The surface covered by this 85-residue minibinder lay near the start of a flowering-plant pectinesterase chain: a set of short strands and connecting loops, dotted with aromatic side chains.

The target: MAIFHNCQFDGYQDTLYVHTYRQFYRDCTITGTIDFIFGDASSVFQNCKMIVRKLMANQACMVTAQGRKDRRGVGAIVMQNCEIRAENEFISAQPAINAYLGRPWKEFSRTIIMQSLIDGFIEPQGWSVWAGDFALNTLFYAEYENREIGANSNNRVNWRGYKKN

The starting binder: MKVTINKLADDRIEIAVQFHDPETGRDRTAVAIVGLADDPNSLVRANILDELGRAVPFELRRGELRVPQRTFTLHDDGTVTDERR

Predicted starting complex, target first:
Amino acid sequence: MAIFHNCQFDGYQDTLYVHTYRQFYRDCTITGTIDFIFGDASSVFQNCKMIVRKLMANQACMVTAQGRKDRRGVGAIVMQNCEIRAENEFISAQPAINAYLGRPWKEFSRTIIMQSLIDGFIEPQGWSVWAGDFALNTLFYAEYENREIGANSNNRVNWRGYKKN
Amino acid sequence: MKVTINKLADDRIEIAVQFHDPETGRDRTAVAIVGLADDPNSLVRANILDELGRAVPFELRRGELRVPQRTFTLHDDGTVTDERR
């Protein structure tokens, strides 16, 4: 198993493509704008900081875009004890920029965020579509024991694939 | 453990971590690809550990990606060799 410890990855769109196999990220900082952690590796992020940056286009920011292509795939993005924050330029942008925890790059997209800080800039729906109703019934998205204002799940999407408590 | 850095584009590197998986007895490769900001000082800092906690550290800025491939080999005695090709 590859262990990425205390790494720093600074980018905008598509900053970190977790492409193959099992990968473990501990104490890392990843910054980006659109789909900035994506792919279908079996990836776990522990005690990491995900920093949303201001983009200059009329587009929303997406922390993740998990890419599991079929039901039997073993890939996932799992975040445990992480922080989802934004840089000051994002927070103060006018007009305000929308940001989401993720969207489904592939039909069986699977992302789990647990025991993590989710700051208040994340949209109440939490998750964004990729296109139309693609993957909304087949994805597996879950949030468990997260904290801070953005962790309030009362107004999350009502997709079949989104797992409430 | 062997860590190979491949330059895929001016703004994109591949980090391939090759290791022996003791559960299966096979060699495996984990691949991550990092997209750098459009800034010559954009930074990738990495510290890749084996199962014993021994590390392969490296730091690359976008302006420093001049060679197509760089390979770090972590040896059994804990030393690291750095080869450029």
């Amino acid at each position: 198993m590859a262990i990425f410890h205390n790494c720093q990855f600074d980018g905008y769109q598509d900053t970190l493509y977790v492409h193959t196999y099992r990968q473990f990220y501990r104490d890392c900082t990843i910054t980006g704008t659109i789909d900035f952690i994506f792919g279908d590796a079996s990836s776990v992020f522990q005690n990491c900081k995900m920093i949303v940056r201001k983009l200059m286009a009329n587009q929303a920011c997406m922390v993740t875009a998990q890419g599991r292509k079929d039901r039997r795939g073993v890939g996932a993005i799992v975040m445990q004890n992480c922080e989802i924050r934004a840089e000051n330029e994002f927070i103060s942008a006018q007009p305000a920029i929308n940001a989401y925890l993720g969207r489904p790059w592939k039909e069986f997209s699977r992302t789990i965020i647990m025991q993590s800080l989710i700051d208040g800039f994340i949209e109440p729906q939490g998750w964004s579509v990729w296109a139309g109703d693609f993957a909304l019934n087949t994805l597996f998205y879950a949030e468990y024991e997260n904290r801070e204002i953005g962790a309030n799940s009362n107004n999350r999407v009502n997709w079949r694939g989104y797992k409430k408590n | 453990m062997k860590v190979t850095i491949n330059k895929l584009a001016d703004d994109r590197i591949e980090i391939a971590v090759q290791f022996h998986d003791p559960e299966t007895g096979r060699d495996r490769t984990a691949v991550a690809i990092v997209g750098l900001a459009d800034d010559p000082n954009s930074l990738v800092r990495a510290n890749i550990l084996d199962e014993l906690g021994r590390a392969v550290p490296f730091e690359l800025r976008r302006g420093e990606l001049r060679v197509p491939q760089r390979t770090f080999t972590l040896h059994d005695d804990g030393t690291v060799t750095d080869e450029r090709r």

The binder's third strand paired backbone to backbone with the target from Thr15 to Thr20, while its fourth ran along Ile3 to Gln8. All structures and binding effects came from a computer model, and none was measured. Each mutant was compared with the parent, the best design up to that point.

N47M/I48M was a far poorer predicted binder. In the fourth strand, Asn47 had hydrogen-bonded to the target's His5, and Ile48 had rested against its Phe4. With two methionines the binder could not be placed reliably, and neither change could be blamed alone.

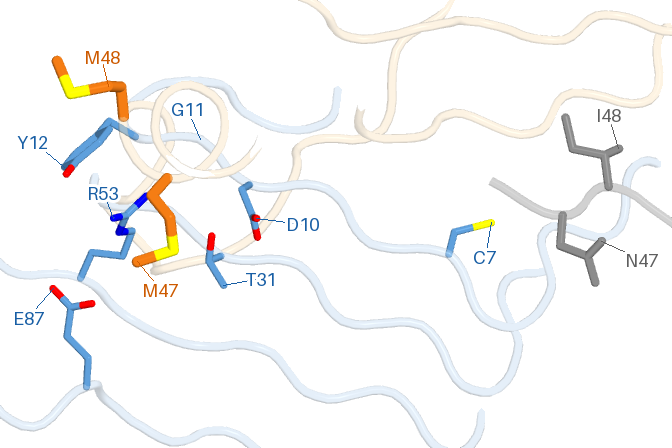
N47M/I48M overlaid on the parent's pose, with old side chains gray, new ones orange and target residues, including Cys7, Asp10 and Tyr12, blue. Here and below, any dashes link polar atoms that lie close in one sampled model; the text counts only contacts that most of the models share.

With A32D/R45D, computed binding went down sharply, leaving no dependable pose. Ala32 had skimmed the target's Phe4, Leu16 and nearby residues, while Arg45 had hydrogen-bonded to its Gln8. Burying a charge or shortening the arginine could each have been costly.

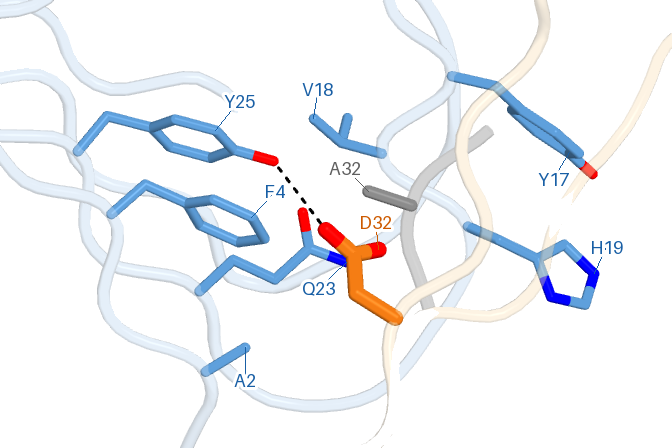
A32D among the target's Phe4, Tyr17 and Tyr25.

A30L was predicted to diminish binding greatly. Ala30, in the third strand, had sat against the target's Gln23. Leucine left the pose uncertain, which suggested little spare room there.

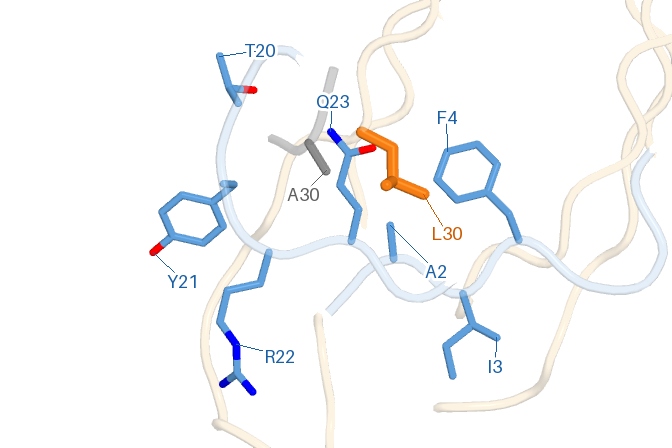
A30L overlaid on the parent's pose, near the target's Tyr21 and Gln23.

R12S, in the second strand, also made a much poorer predicted binder. Neither side chain held a steady target contact, although the binder's Ser42 lost its hydrogen bond to the target's Asp10 backbone. The contacts did not readily explain so large a drop.

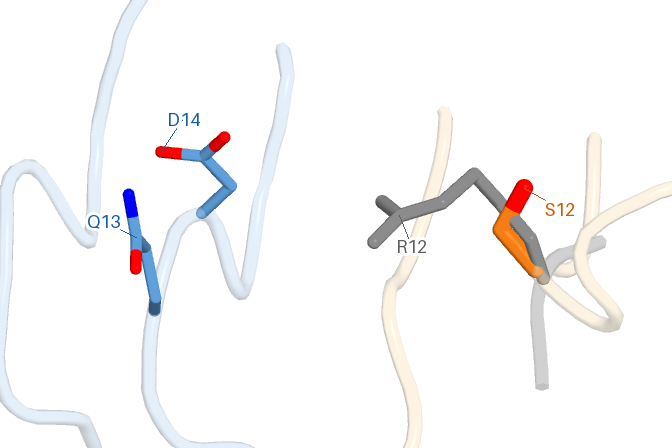
R12S near the target's Gln13 and Asp14.

G35Y left computed binding about level. This third-strand position kept its backbone bond to the target's Thr15, and the ring reached Asp14 and Phe38. The binder's Asp39 also gained a salt bridge to the target's Arg53. The extra contacts brought no clear benefit, so glycine stayed.

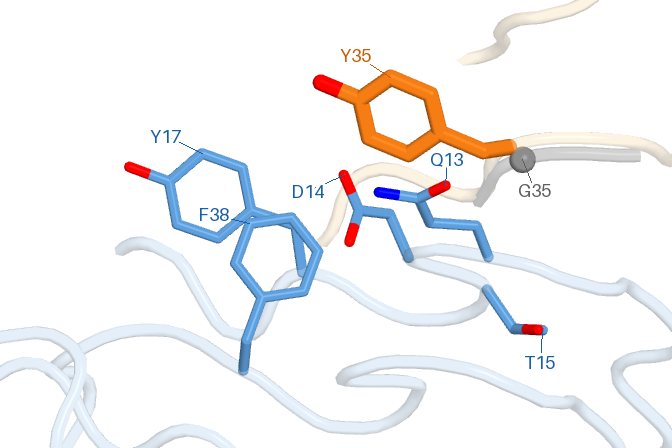
G35Y beside the target's Asp14, Thr15 and Phe38.

A30M/N47F was predicted to diminish binding severely. It enlarged the alanine facing the target's Gln23 and removed the polar side chain bonded to its His5, and no trustworthy pose emerged. Crowding at position 30 would fit the leucine result, though Phe47 might have contributed.

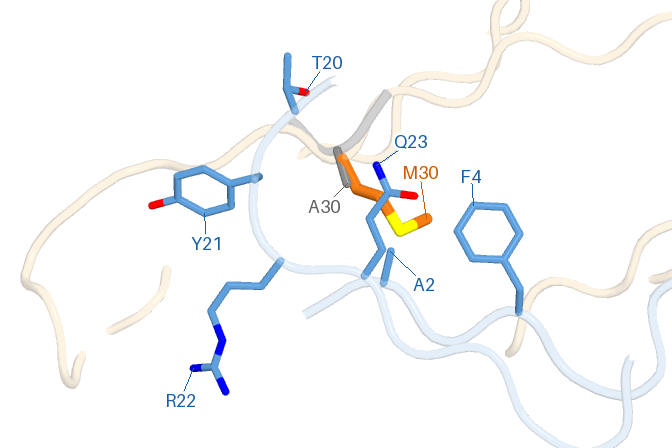
A30M overlaid on the parent's pose, near the target's Tyr21 and Gln23.

For A37I, computed binding fell steeply. The loop alanine had nestled against the target's Tyr12, whereas isoleucine only grazed it, perhaps because its branched side chain could not fit as closely. The salt bridge from binder Asp39 to target Arg53 reappeared without making up the loss.

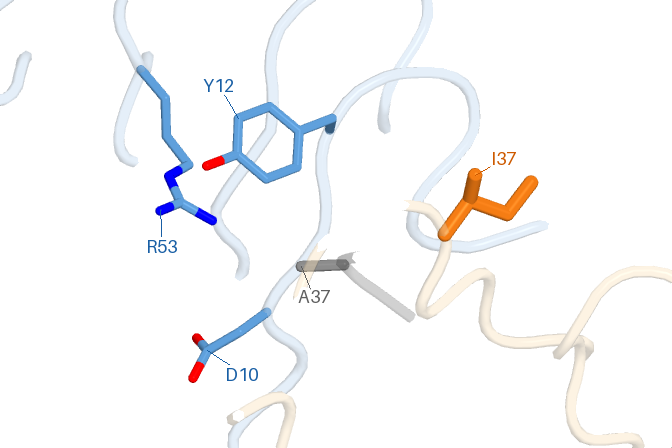
A37I near the target's Asp10, Tyr12 and Arg53.

R28E/V67P was a better predicted binder and became the parent. In the third strand, Glu28 kept the arginine's contact with the target's Tyr21 but not its hydrogen bond. Loop position 67 had no lasting target contact either way. Glutamate might have suited the target's nearby Arg22, or proline might have stiffened the loop, but the two changes were never separated.

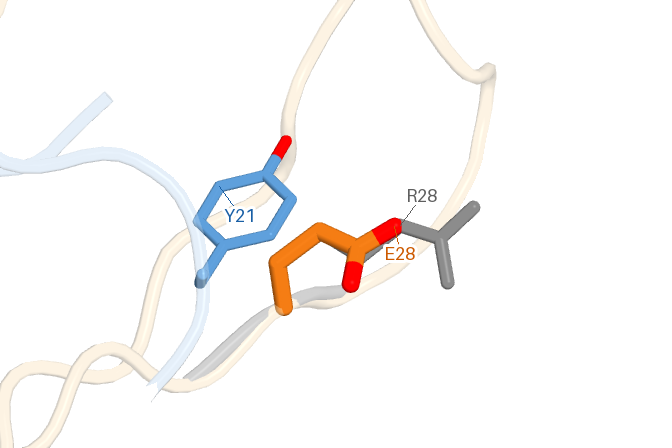
R28E beside the target's Tyr21.

E28D/L49A was predicted to diminish binding. Asp28 gained a hydrogen bond to the target's Tyr21. In the fourth strand, Ala49 still held the target's Ile3 but lost leucine's contact with His5. That lost packing was a plausible cause, though the aspartate could not be excluded.

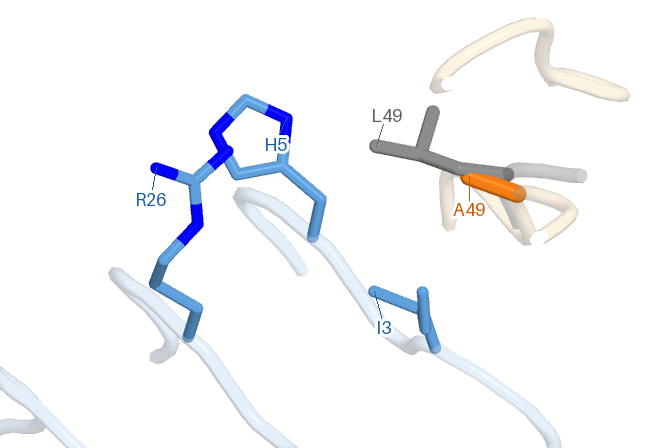
L49A near the target's Ile3 and His5.

I48A on its own sent computed binding far down. Isoleucine had leaned on the target's Phe4, while alanine merely brushed Ile3. Despite a new contact between binder Ala46 and target Cys7, covering the Phe4 ring appeared to matter greatly.

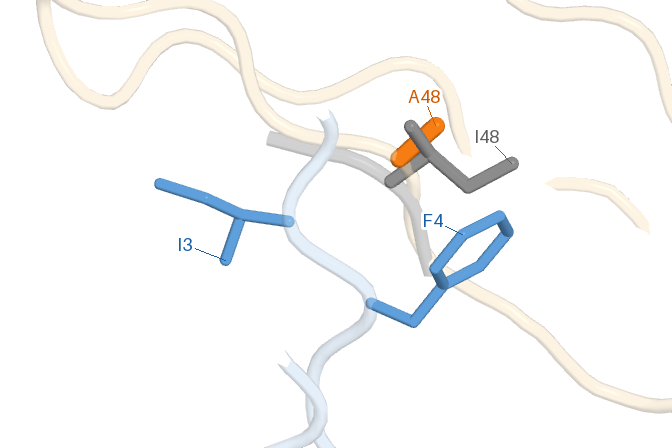
I48A near the target's Ile3 and Phe4.

L36A gave a poorer predicted binder. This loop leucine had only glanced off the target's Asp10, yet without it the neighboring Ala37 lost the target's Gly11 and Tyr12, and contacts shifted elsewhere too. Its bulk may have held the loop in position.

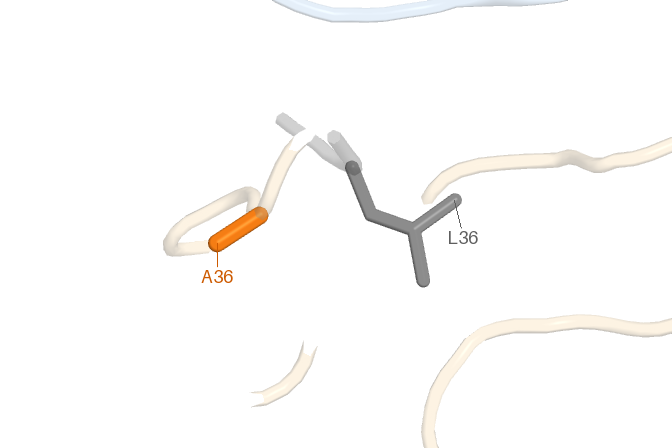
L36A, with the parent overlaid on the new pose and no target residue close enough to draw.

R45L was predicted to diminish binding substantially. Leucine kept the backbone pairing with the target's Gln8 but lost arginine's side-chain contact. The pose shifted, and the binder's Leu43 also left Gln8. A long, polar side chain seemed better suited to lying along that glutamine.

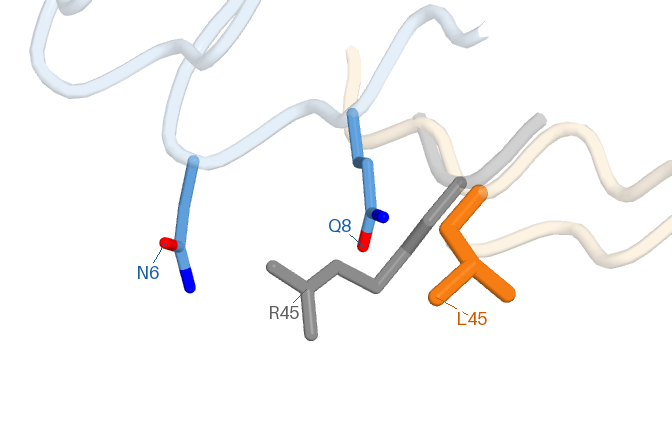
R45L near the target's Asn6 and Gln8.

With V34T, computed binding went down. This third-strand position still met the target's Phe9, and threonine even added a hydrogen bond to the Thr15 backbone. Since the two side chains are similar in shape, the hydroxyl was probably unwelcome in a greasy setting.

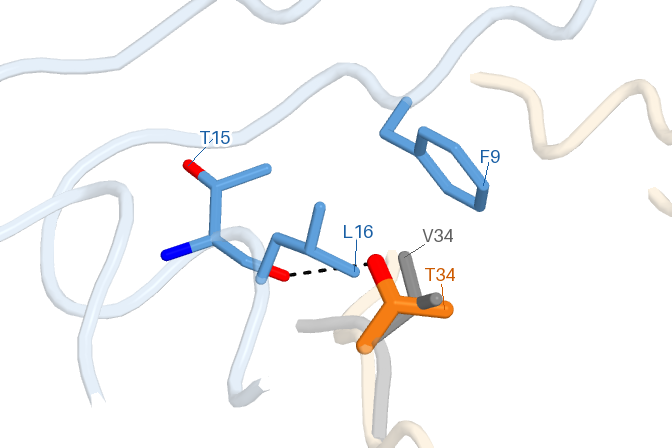
V34T among the target's Phe9, Thr15 and Leu16.

V31S was much the same as the parent in predicted binding and was not kept. Serine traded side-chain contact with the target's His19 for Thr20, while the backbone bonds to His19, Thr20 and Gln23 all survived. This position apparently worked mainly through its backbone.

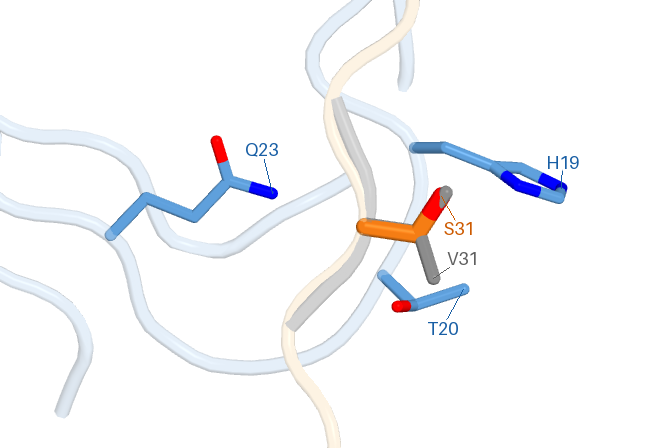
V31S near the target's His19, Thr20 and Gln23.

L36F was predicted to boost binding and joined Glu28 and Pro67 in the new parent. The ring made only faint contact with the target's Asp10 and Gly11, too little to explain the gain directly. Taken with the alanine result, it suggested that a bulky residue supported the binder's loop.

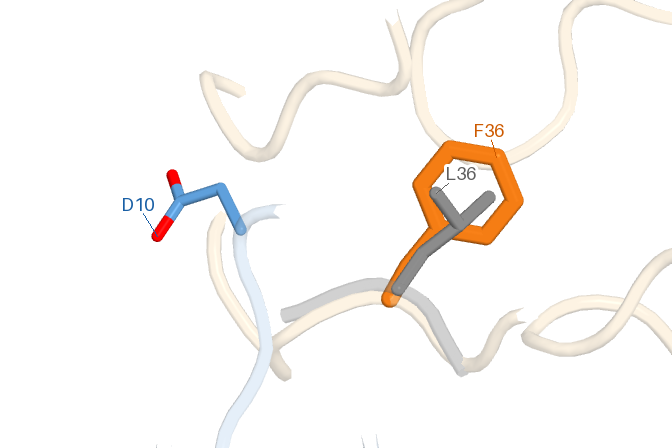
L36F near the target's Asp10.

A32V had no clear effect on computed binding, so alanine stayed. Valine turned light touches into firm contact with the target's Phe4 and Leu16 and added Val18. The hollow evidently had room for it, but filling it earned nothing obvious.

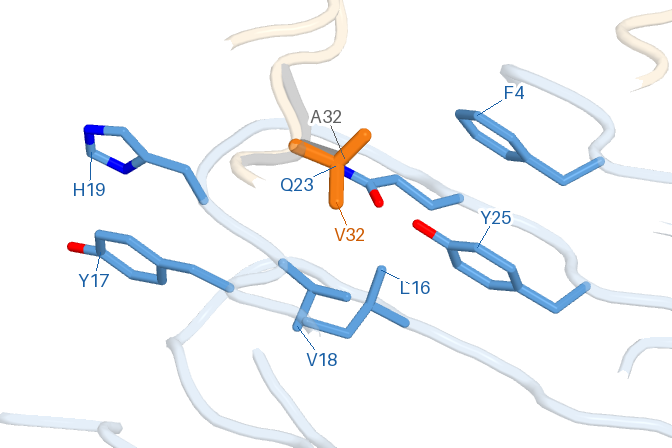
A32V among the target's Phe4, Leu16 and Val18.

E28D/A32G was a far poorer predicted binder. Asp28 again hydrogen-bonded to the target's Tyr21, while Gly32 lost alanine's light contacts with Phe4, Leu16 and Tyr25. Glycine may have emptied the hollow and loosened the strand, but the aspartate, present in both losing pairs, remained a suspect.

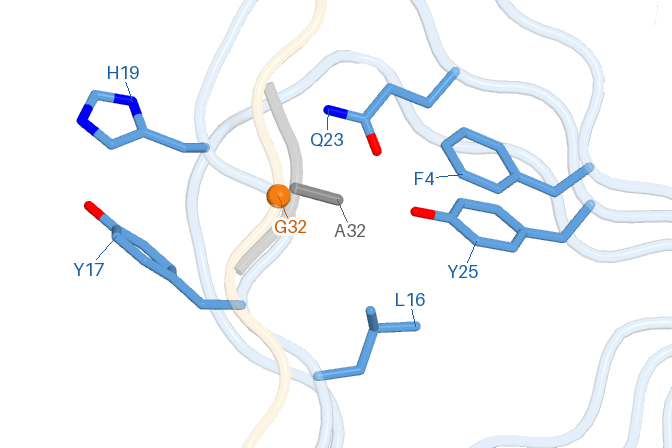
A32G near the target's Phe4, Leu16 and Tyr25.

I48V left predicted binding essentially unchanged, and isoleucine was retained. Unlike alanine, valine still reached the target's Phe4, so a slightly smaller branched side chain seemed sufficient.

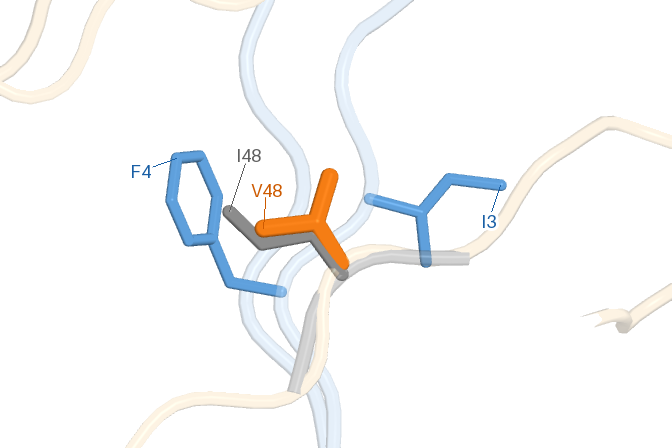
I48V beside the target's Ile3 and Phe4.

The best design overall was therefore R28E/L36F/V67P, a far better predicted binder than the start, with a confidently modelled interface.

Its sequence: MKVTINKLADDRIEIAVQFHDPETGRDETAVAIVGFADDPNSLVRANILDELGRAVPFELRRGELRPPQRTFTLHDDGTVTDERR

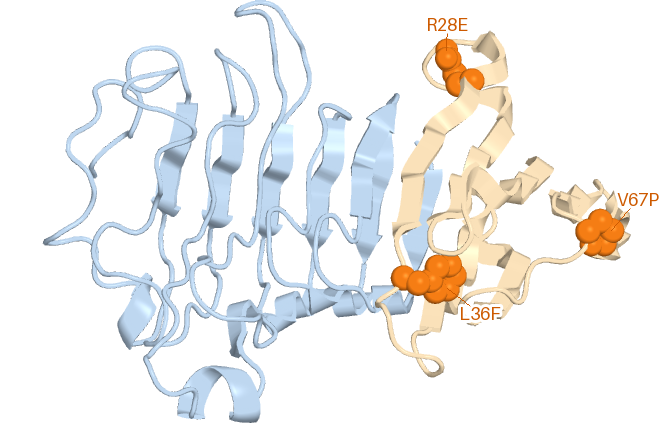
The final complex, with the target pale blue, the binder pale orange and the side chains that differ from the start as orange spheres.

So what did this target want? The predictions favored two binder strands paired with its backbone, through positions 31, 33 and 35 on one side and 43, 45, 47 and 49 on the other. They favored branched hydrophobic side chains at 34 and 48, against the target's Phe9 and Phe4, and arginine at 45 along its Gln8. Alanine suited 30 and 37, alanine or valine suited 32, and a large aromatic suited 36. Arg12 was worth keeping, and in the final model it bonded to the target's Asp14 backbone. Asn47, Leu49 and the Glu28/Pro67 pair were supported only by double mutants.

The predictions argued against bulk at 30 or 37, trimming 36 or 48 to alanine, a hydroxyl at 34 and, less certainly, aspartate or glycine at 32. Extra contacts alone were no guarantee of better computed binding.